Q: The target is an oxidoreductase FAD/NAD(P)-binding domain-containing protein from Actinomycetes: MADELPSGAEVEVRGPLGNWFVWRSEQTEPVLLVAGGSGFVPLAAMIRAHREAASRSPFHLLYSVRTPDDVWYRDHLADGDSCLDVRIVYTRQAPPGSTRAPGRLTPDDLDASAAGLQPNSPIYVCGPTGFVESAGDLLLDLGRDPATIRTERFG

The starting design is a 69-residue minibinder: MVVVMFPYEGNLAVITIYDDGEVEFLIFDYAEERPLPISPDNRFTLDPNREYTLEEIEEAFEKRYREIQ

The predicted pose of the binder on its target:
């Protein structure tokens, strides 16, 4: 019986990962995505791949943006994805009825989104430099292992 | 399926690799803080029966990206 291919017959990426963003659909641990403004655009590729693979890995998106009009891909985020938890926070102007005052990310924001993570859960942070530095500091203050945090920054 | 992101020529390459070896990519323009226009040419193929290092993925992307410039 010589008809079986290895389960890893699909394209495999191996070797040192460094600080690059790498997500594989075979991963099962919960993931935290932290997006600042247009930094959501690269992270949306992970969300699309997660959906297309029908992954059951819990994805948590914490998305900081200035105003509701600045939300990238709003309709895409409104889908009822049971494995994607979305929290959008606003720095300049929140929608009517919001209970969170406009402002930069707080420890409470990150703590809420990180509540379901495991010690080895990857965390992907993407946004303007000041946002990434601030989010990174908050994650470290919350006790997250630096080895699990990946960042991409611009500006 | 695998998503890989890396800096490339002052921007961010965002690459999605499907199990069958098809690859799609976009370029996030750091200066304009938005993706470059999506093109059907932002695609290439990898061998689905092979392992690749990140460097090999970057080289394959680089080759394709230069072809379509």
């Amino acid at each position: 019986m010589a008809d079986e291919l290895p389960s890893g017959a699909e394209v495999e990426v191996r070797g040192p990962l460094g600080n690059w963003f790498v997500w594989r659909s075979e991963q099962t641990e919960p993931v935290l995505l932290v997006a600042g403004g247009s930094g959501f655009v690269p992270l949306a590729a992970m969300i699309r791949a997660h959906r297309e693979a029908a992954s059951r890995s819990p994805f948590h998106l914490l998305y900081s943006v200035r105003t509701p009009d600045d939300v990238w891909y709003r309709d895409h985020l409104a889908d009822g994805d049971s494995c994607l938890d979305v929290r959008i926070v606003y720095t300049r102007q929140a929608p009517p009825g919001s209970t969170r005052a406009p402002g930069r990310l707080t420890p409470d924001d990150l703590d809420a989104s990180a509540a379901g993570l495991q010690p080895n859960s990857p965390i992907y942070v993407c946004g303007p430099t000041g946002f990434v530095e601030s989010a990174g500091d908050l994650l470290l203050d919350l006790g997250r292992d630096p080895a699990t945090i990946r960042t991409e920054r611009f500006g | 399926m695998v998503v890989v992101m890396f800096p490339y020529e002052g921007n961010l390459a965002v690459i999605t690799i499907y199990d069958d070896g098809e690859v799609e990519f976009l370029i996030f323009d750091y200066a304009e803080e938005r993706p470059l226009p999506i093109s059907p040419d932002n695609r290439f193929t990898l061998d689905p029966n092979r392992e690749y290092t990140l460097e090999e993925i970057e080289e394959a992307f680089e080759k394709r990206y230069r072809e379509i410039q």

How does it sit on the target?

A: Every structure and outcome here comes from a model's prediction of the interface, and none is measured. The binder's first strand forms backbone hydrogen bonds with target Phe21 and Trp23. Side chains from its sheet cover the target's helical surface around Val41, Pro42 and Met46 and reach Phe154. A binder loop pairs with the target backbone between Glu10 and Arg14, and the following helix rests against target Trp20.

Q: What happens with V14I, in the binder's second strand?

A: The mutant ranks about level with the start. Valine and isoleucine both rest against target Pro42, so the extra carbon seems to fit without adding much. The starting sequence remains the working design.

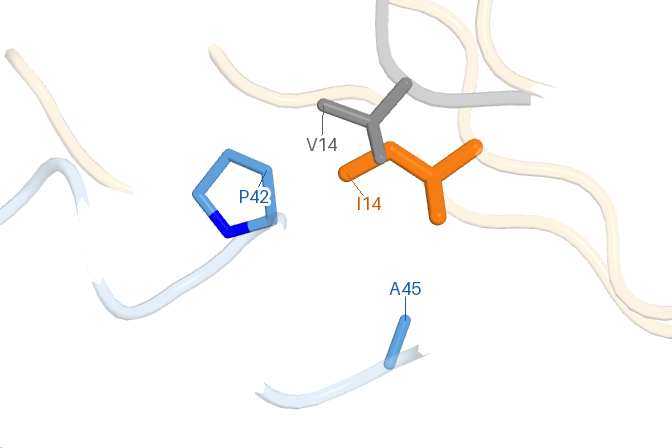
V14I near target Pro42 and Ala45, with the old side chain gray, the new one orange and target residues blue. The close-ups each come from a single predicted structure, whose polar contacts are dashed; a bond that most other predictions lack is treated as absent in the text.

Q: And F28Y, in the third strand?

A: Predicted affinity is lower, so Phe28 stays. Its ring lies against target Ser38, Val41, Pro42 and Phe154. Tyrosine keeps those neighbours and adds hydrogen bonds to Ser38, while binder Glu33 loses contact with target Phe154. The new bonds may not repay the cost of taking a hydroxyl out of water and fitting it into a largely nonpolar site.

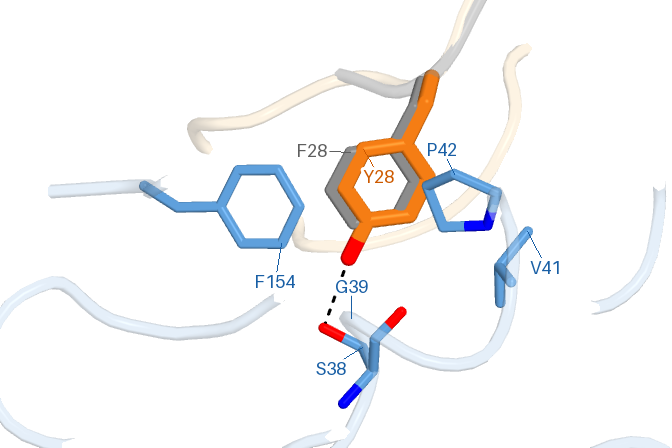
F28Y among target Ser38, Val41, Pro42 and Phe154.

Q: What does the loop replacement R50Q do?

A: It is predicted to be tolerated, though it is not kept. Binder Arg50 makes a backbone hydrogen bond with target Glu12, whereas glutamine has no lasting contact. That bond appears dispensable, perhaps because neighbouring binder residues also hold this stretch.

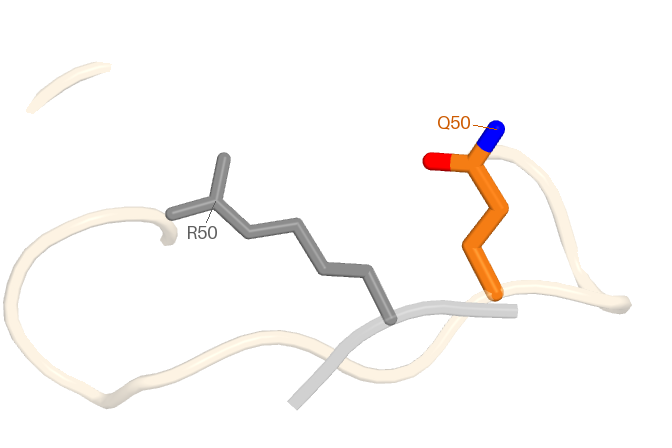
R50Q, with no target residue near enough to be drawn.

Q: How does V14F/Y52F/L54V fare, spanning strand, loop and helix?

A: The ranking hardly moves, and the working design stands. Binder Phe14 reaches target Ala45 and Met46 instead of Pro42. Phe52 preserves the tyrosine's contact with target Val11 and its backbone bonds to Glu12 and Arg14, which need no hydroxyl. The shorter Val54 still touches target Val13 and Trp20 but gives up Leu17 and Val22. Gains and losses may cancel, but their separate effects are unknown.

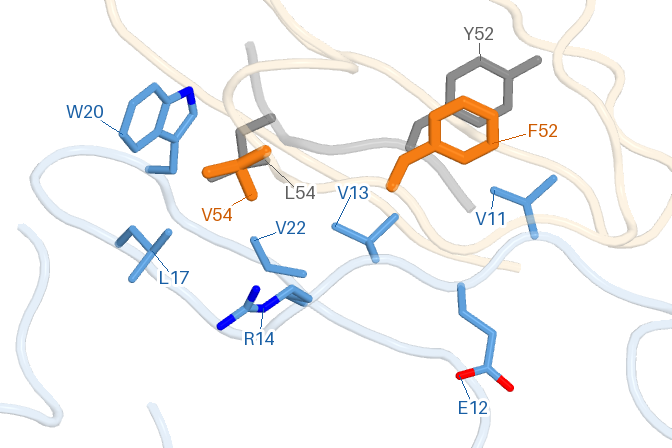
L54V and Y52F with target Val11, Val13, Arg14, Leu17, Trp20 and Val22.

Q: What about R34K, in the fourth strand?

A: Predicted affinity is essentially unchanged, and Arg34 is retained. Both side chains lie against target Trp72, and either offers the long, positively tipped chain that suits an aromatic face.

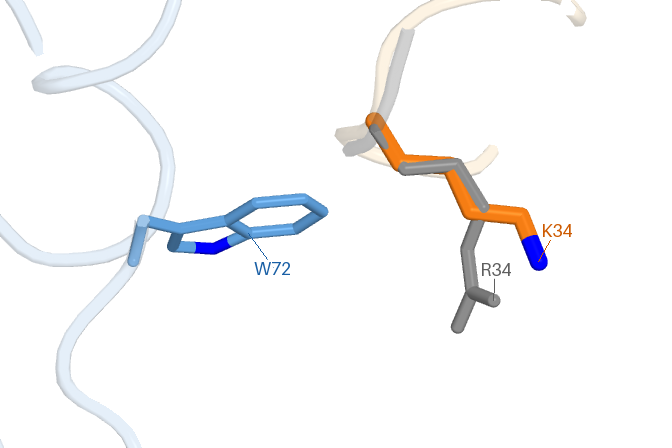
R34K beside target Trp72.

Q: And M1F, at the binder's amino terminus?

A: This mutant ranks lower and is dropped. Like methionine, phenylalanine bonds through its backbone to target Ser25 and touches Ala49, Glu52 and Ala53. Elsewhere, binder Asp19 loses contact with target Glu10. These contacts do not clearly explain the decline.

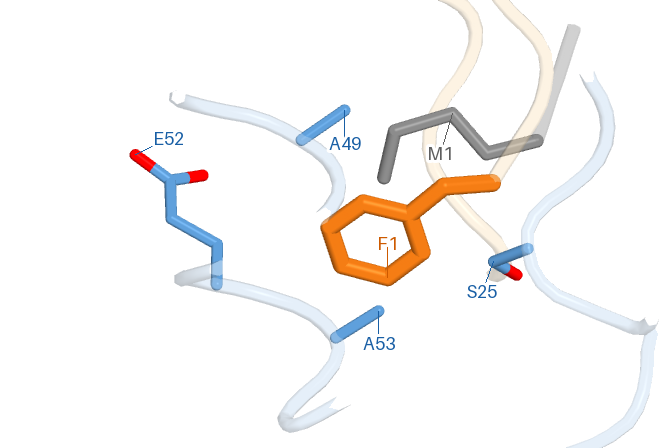
M1F with target Ser25, Ala49, Glu52 and Ala53.

Q: What comes of Y18R, in the second strand?

A: The modelled interface improves, and Y18R enters the working design. Tyrosine donates a hydrogen bond to target Glu52, while arginine lies against that residue and forms a salt bridge. Pairing opposite charges probably accounts for the gain, which comes despite binder Met1 losing contact with target Ala53.

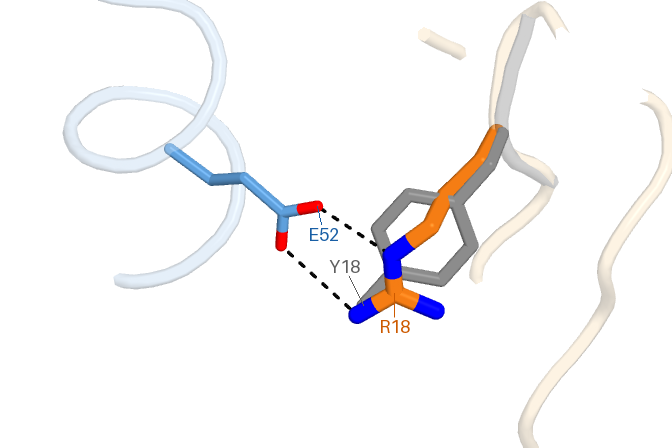
Y18R beside target Glu52.

Q: How does F28Y behave with Arg18 in place?

A: Again it is less likely to bind, by the model, and Phe28 stays. Tyrosine makes the same added hydrogen bonds to target Ser38 and keeps the ring's contacts. This time nothing is lost elsewhere, which points to the hydroxyl itself as the likely burden.

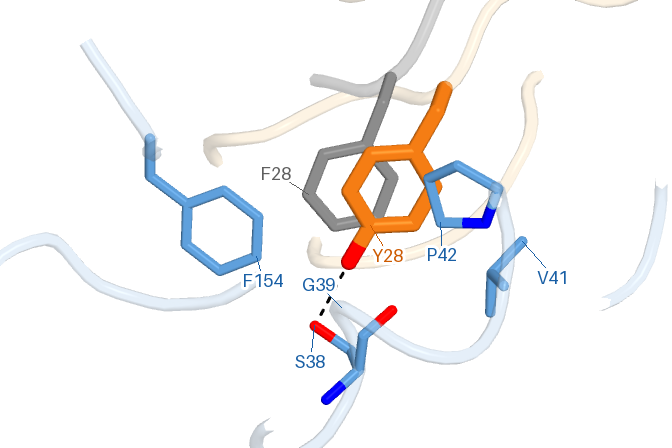
F28Y in the Arg18 design, with target Ser38, Val41, Pro42 and Phe154.

Q: What about L26F, on the same strand?

A: Predicted affinity is higher, so Phe26 is carried forward. Leucine only grazes target Arg48, but phenylalanine settles against target Val41 and Ala45. The larger ring seems to cover nonpolar helix surface that leucine leaves unused, extending the patch beside binder Phe28.

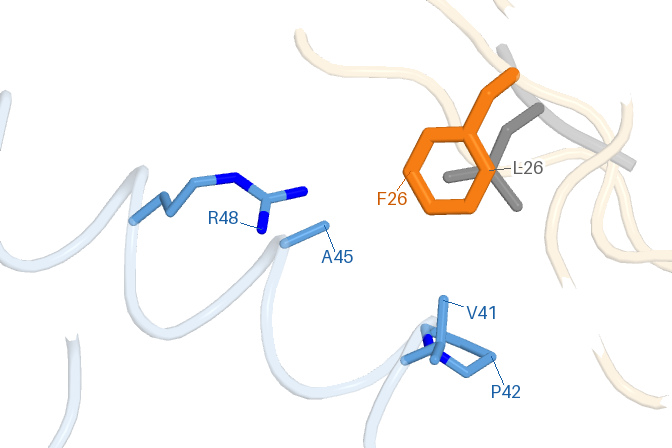
L26F with target Val41, Pro42, Ala45 and Arg48.

Q: What is the result of L12D/I17V/Y30K, in the second strand and a loop?

A: The modelled interface deteriorates sharply, and the mutant is discarded. Binder Leu12 touches target Pro42 and Glu152, while Tyr30 hydrogen-bonds to Glu152 and rests on Phe154. In the mutant the binder shifts: Asp12 meets target Phe154, Lys30 only brushes target Gly155, and Val17 gains a steady contact with target Val11. Binder Met1 also trades its backbone pairing with target Ser25 for Trp23. An acid near Glu152 and the loss of the tyrosine ring are both plausible causes, but neither is isolated.

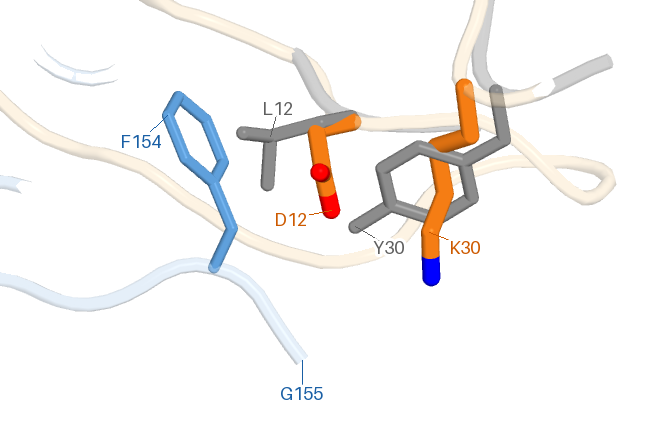
L12D and Y30K near target Phe154 and Gly155, with the old binder laid onto the new pose.

Q: And F6I/V14I/I15P, across the first two strands?

A: The combination is predicted to be advantageous, and all three replacements join the working design. Ile6 gives up the phenylalanine's contact with target Trp20, Ile14 stays on target Pro42, and position 15 has no consistent contact before or after. The gains appear along the binder's first strand, where Val3, Val4 and Met5 pick up target Ala45, Val22 and Leu43, respectively, although Met5 leaves target Met46. The strand may seat better, but this mutant cannot show which replacement is responsible.

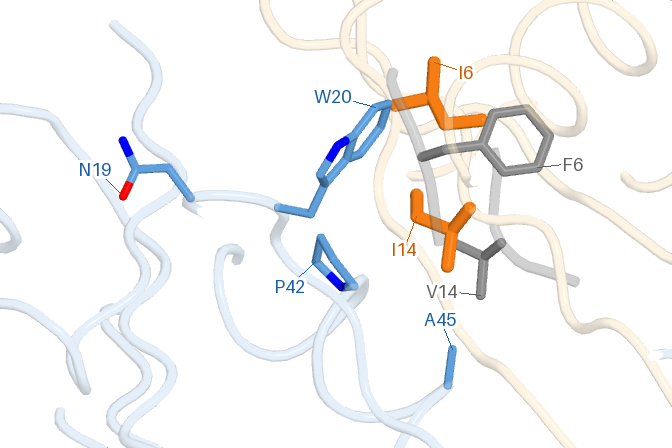
V14I and F6I with target Asn19, Trp20, Pro42 and Ala45.

Q: What if I14V restores the valine?

A: The mutant ranks about the same, and Ile14 remains. Either residue touches target Pro42, as before. This suggests that the preceding gain comes from F6I, I15P or the two together.

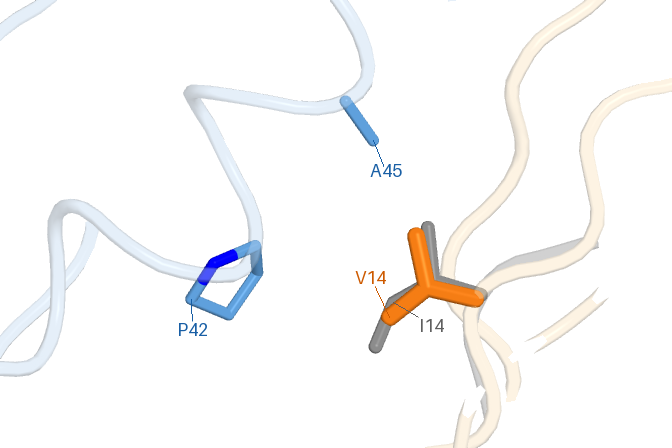
I14V near target Pro42 and Ala45.

Q: How does P35D do, in the fourth strand?

A: It is predicted to be severely damaging, so Pro35 is kept. Proline nestles against target Val41 and Trp72. Aspartate exchanges that for a hydrogen bond to target Tyr73, and binder Arg34 also loses Trp72. A carboxylate appears to be a poor substitute for a compact nonpolar ring here, and proline's restraint on the backbone may matter too.

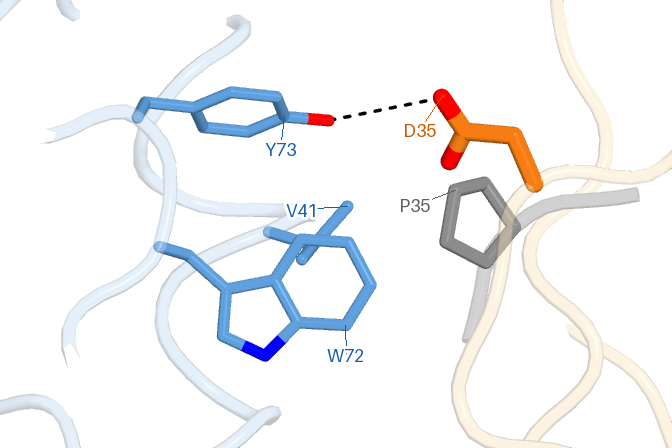
P35D with target Val41, Trp72 and Tyr73.

Q: And the loop replacement N49D?

A: Predicted affinity holds steady, and the working design is unchanged. Asparagine only skims target Gly8 and Ala9, and aspartate makes no persistent contact, so there seems to be little to lose.

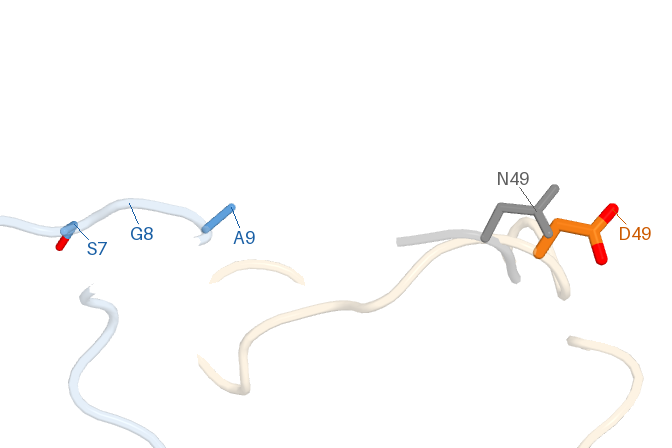
N49D near target Ser7, Gly8 and Ala9.

Q: What does T16V do, in the second strand?

A: By the model, this mutant is less likely to bind, so Thr16 stays. Both residues sit just within reach of target Ala49, and the differences lie nearby. Binder Val3 loses target Ala45 and binder Phe26 loses target Val41, though Met5 regains target Met46. Exchanging a hydroxyl for a methyl may disturb how these neighbours fit.

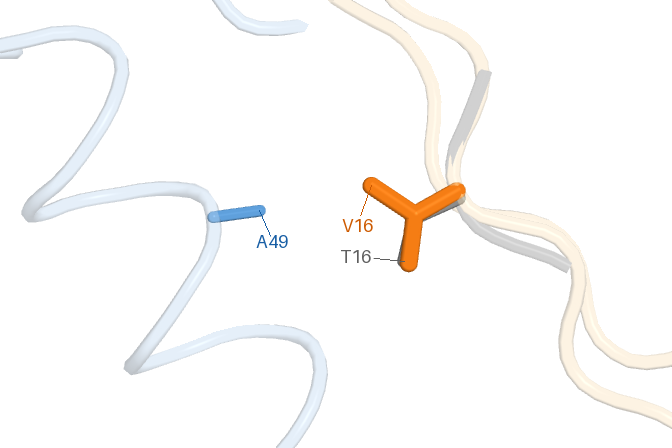
T16V beside target Ala49.

Q: What about M1K/V3L/E58S, at the terminus, first strand and helix?

A: It ranks far lower and is set aside. The model cannot place this mutant reliably, so its contacts are unknown. In the working design, Met1 and Val3 pair with the target backbone at Ser25 and Trp23 and cover the target helix from Ala45 to Ala53, while Glu58 touches target Trp20. Added charge or altered shape could unsettle the first strand, but no single replacement can be blamed.

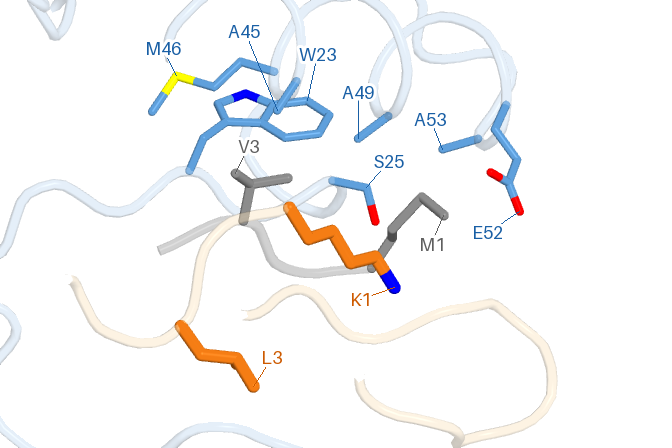
M1K and V3L laid onto the earlier design's pose, with target Trp23, Ser25, Ala45, Met46, Ala49 and Glu52.

Q: How does E55Y fare, in the helix?

A: The modelled interface is about as good as before, and Glu55 stays. Glutamate already leans on target Trp20, and tyrosine does the same with no evident benefit from its ring. Binder Thr53 meanwhile loses contact with target Arg14.

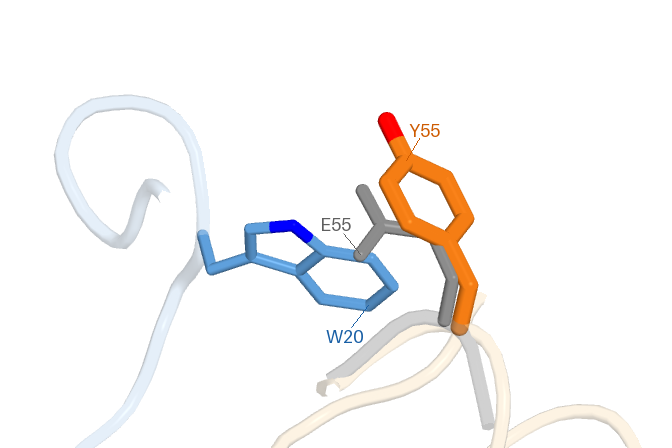
E55Y beside target Trp20.

Q: And E55Q?

A: This too is predicted to be tolerated, without being adopted. Glutamine has only a glancing contact with target Trp20, so neither the charge nor close packing seems essential at this position.

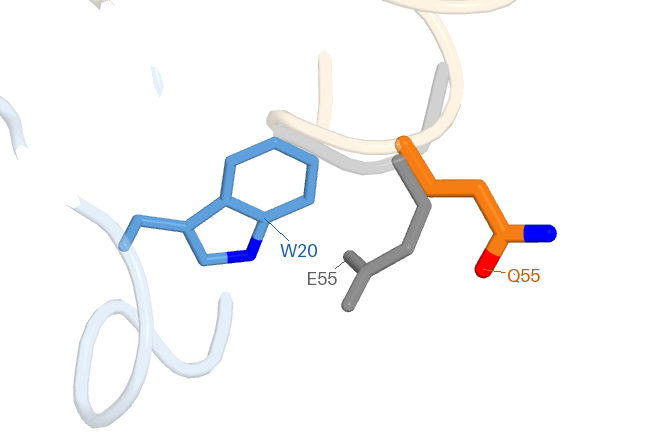
E55Q beside target Trp20.

Q: What happens with R18K/D19Q/N49K, in the second strand and loops?

A: There is no appreciable change in rank, and the working design stands. Lys18 preserves the salt bridge to target Glu52, consistent with positive charge being the useful feature. Gln19 keeps the backbone bond to target Val11 but sheds the aspartate's contact with Glu10, along with the like-charge pairing. Lys49 loses the asparagine's faint touch on target Gly8 and Ala9. Removing a possible repulsion brings no net gain in this combination.

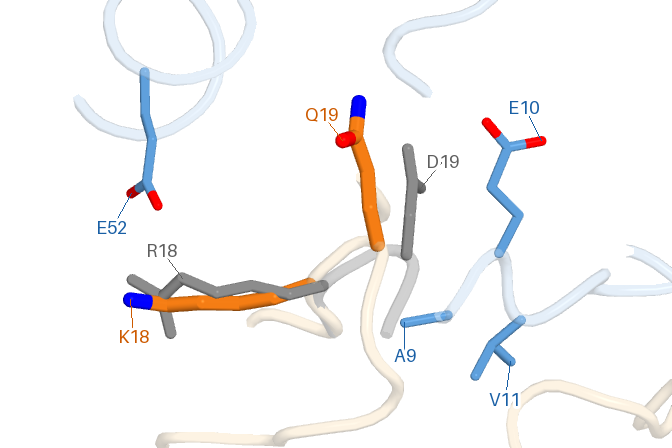
D19Q and R18K with target Ala9, Glu10, Val11 and Glu52.

Q: Which design is best overall?

A: The one carrying F6I/V14I/I15P/Y18R/L26F ranks far higher than the start, and its interface is predicted with confidence. Its sequence is: MVVVMIPYEGNLAIPTIRDDGEVEFFIFDYAEERPLPISPDNRFTLDPNREYTLEEIEEAFEKRYREIQ

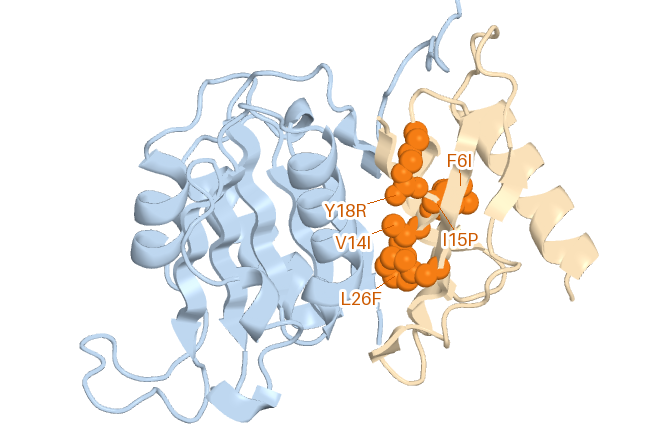
The whole final complex, with the target pale blue, the binder pale orange and side chains that differ from the start as orange spheres.

Q: What does this target want from a binder?

A: The predictions favor backbone pairing along two stretches, with nonpolar packing alongside. Binder Met1, Val3 and Met5 pair with target Ser25, Trp23 and Phe21, while binder Asp19, Pro48 and Tyr52 hold the target between Glu10 and Arg14. The target surface around Val41, Pro42 and Ala45 suits phenylalanine at binder positions 26 and 28, leucine at 12, valine or isoleucine at 14, and proline at 35, which also meets target Trp72. At the edge, the model prefers a positive side chain at binder position 18, facing target Glu52. Binder Tyr30 contacts target Glu152 and Phe154, and binder Leu54 covers the patch around target Trp20. Ile6 and Pro15 are best kept together, since their effects are not separated.

Binder positions 34, 49, 50 and 55 accept the replacements tried. The predictions disfavor tyrosine at 28 and aspartate at 35, even though each adds hydrogen bonding, as well as phenylalanine at 1 and valine at 16. They also weigh heavily against L12D/I17V/Y30K and M1K/V3L/E58S, both of which put charge where uncharged side chains lie against the target.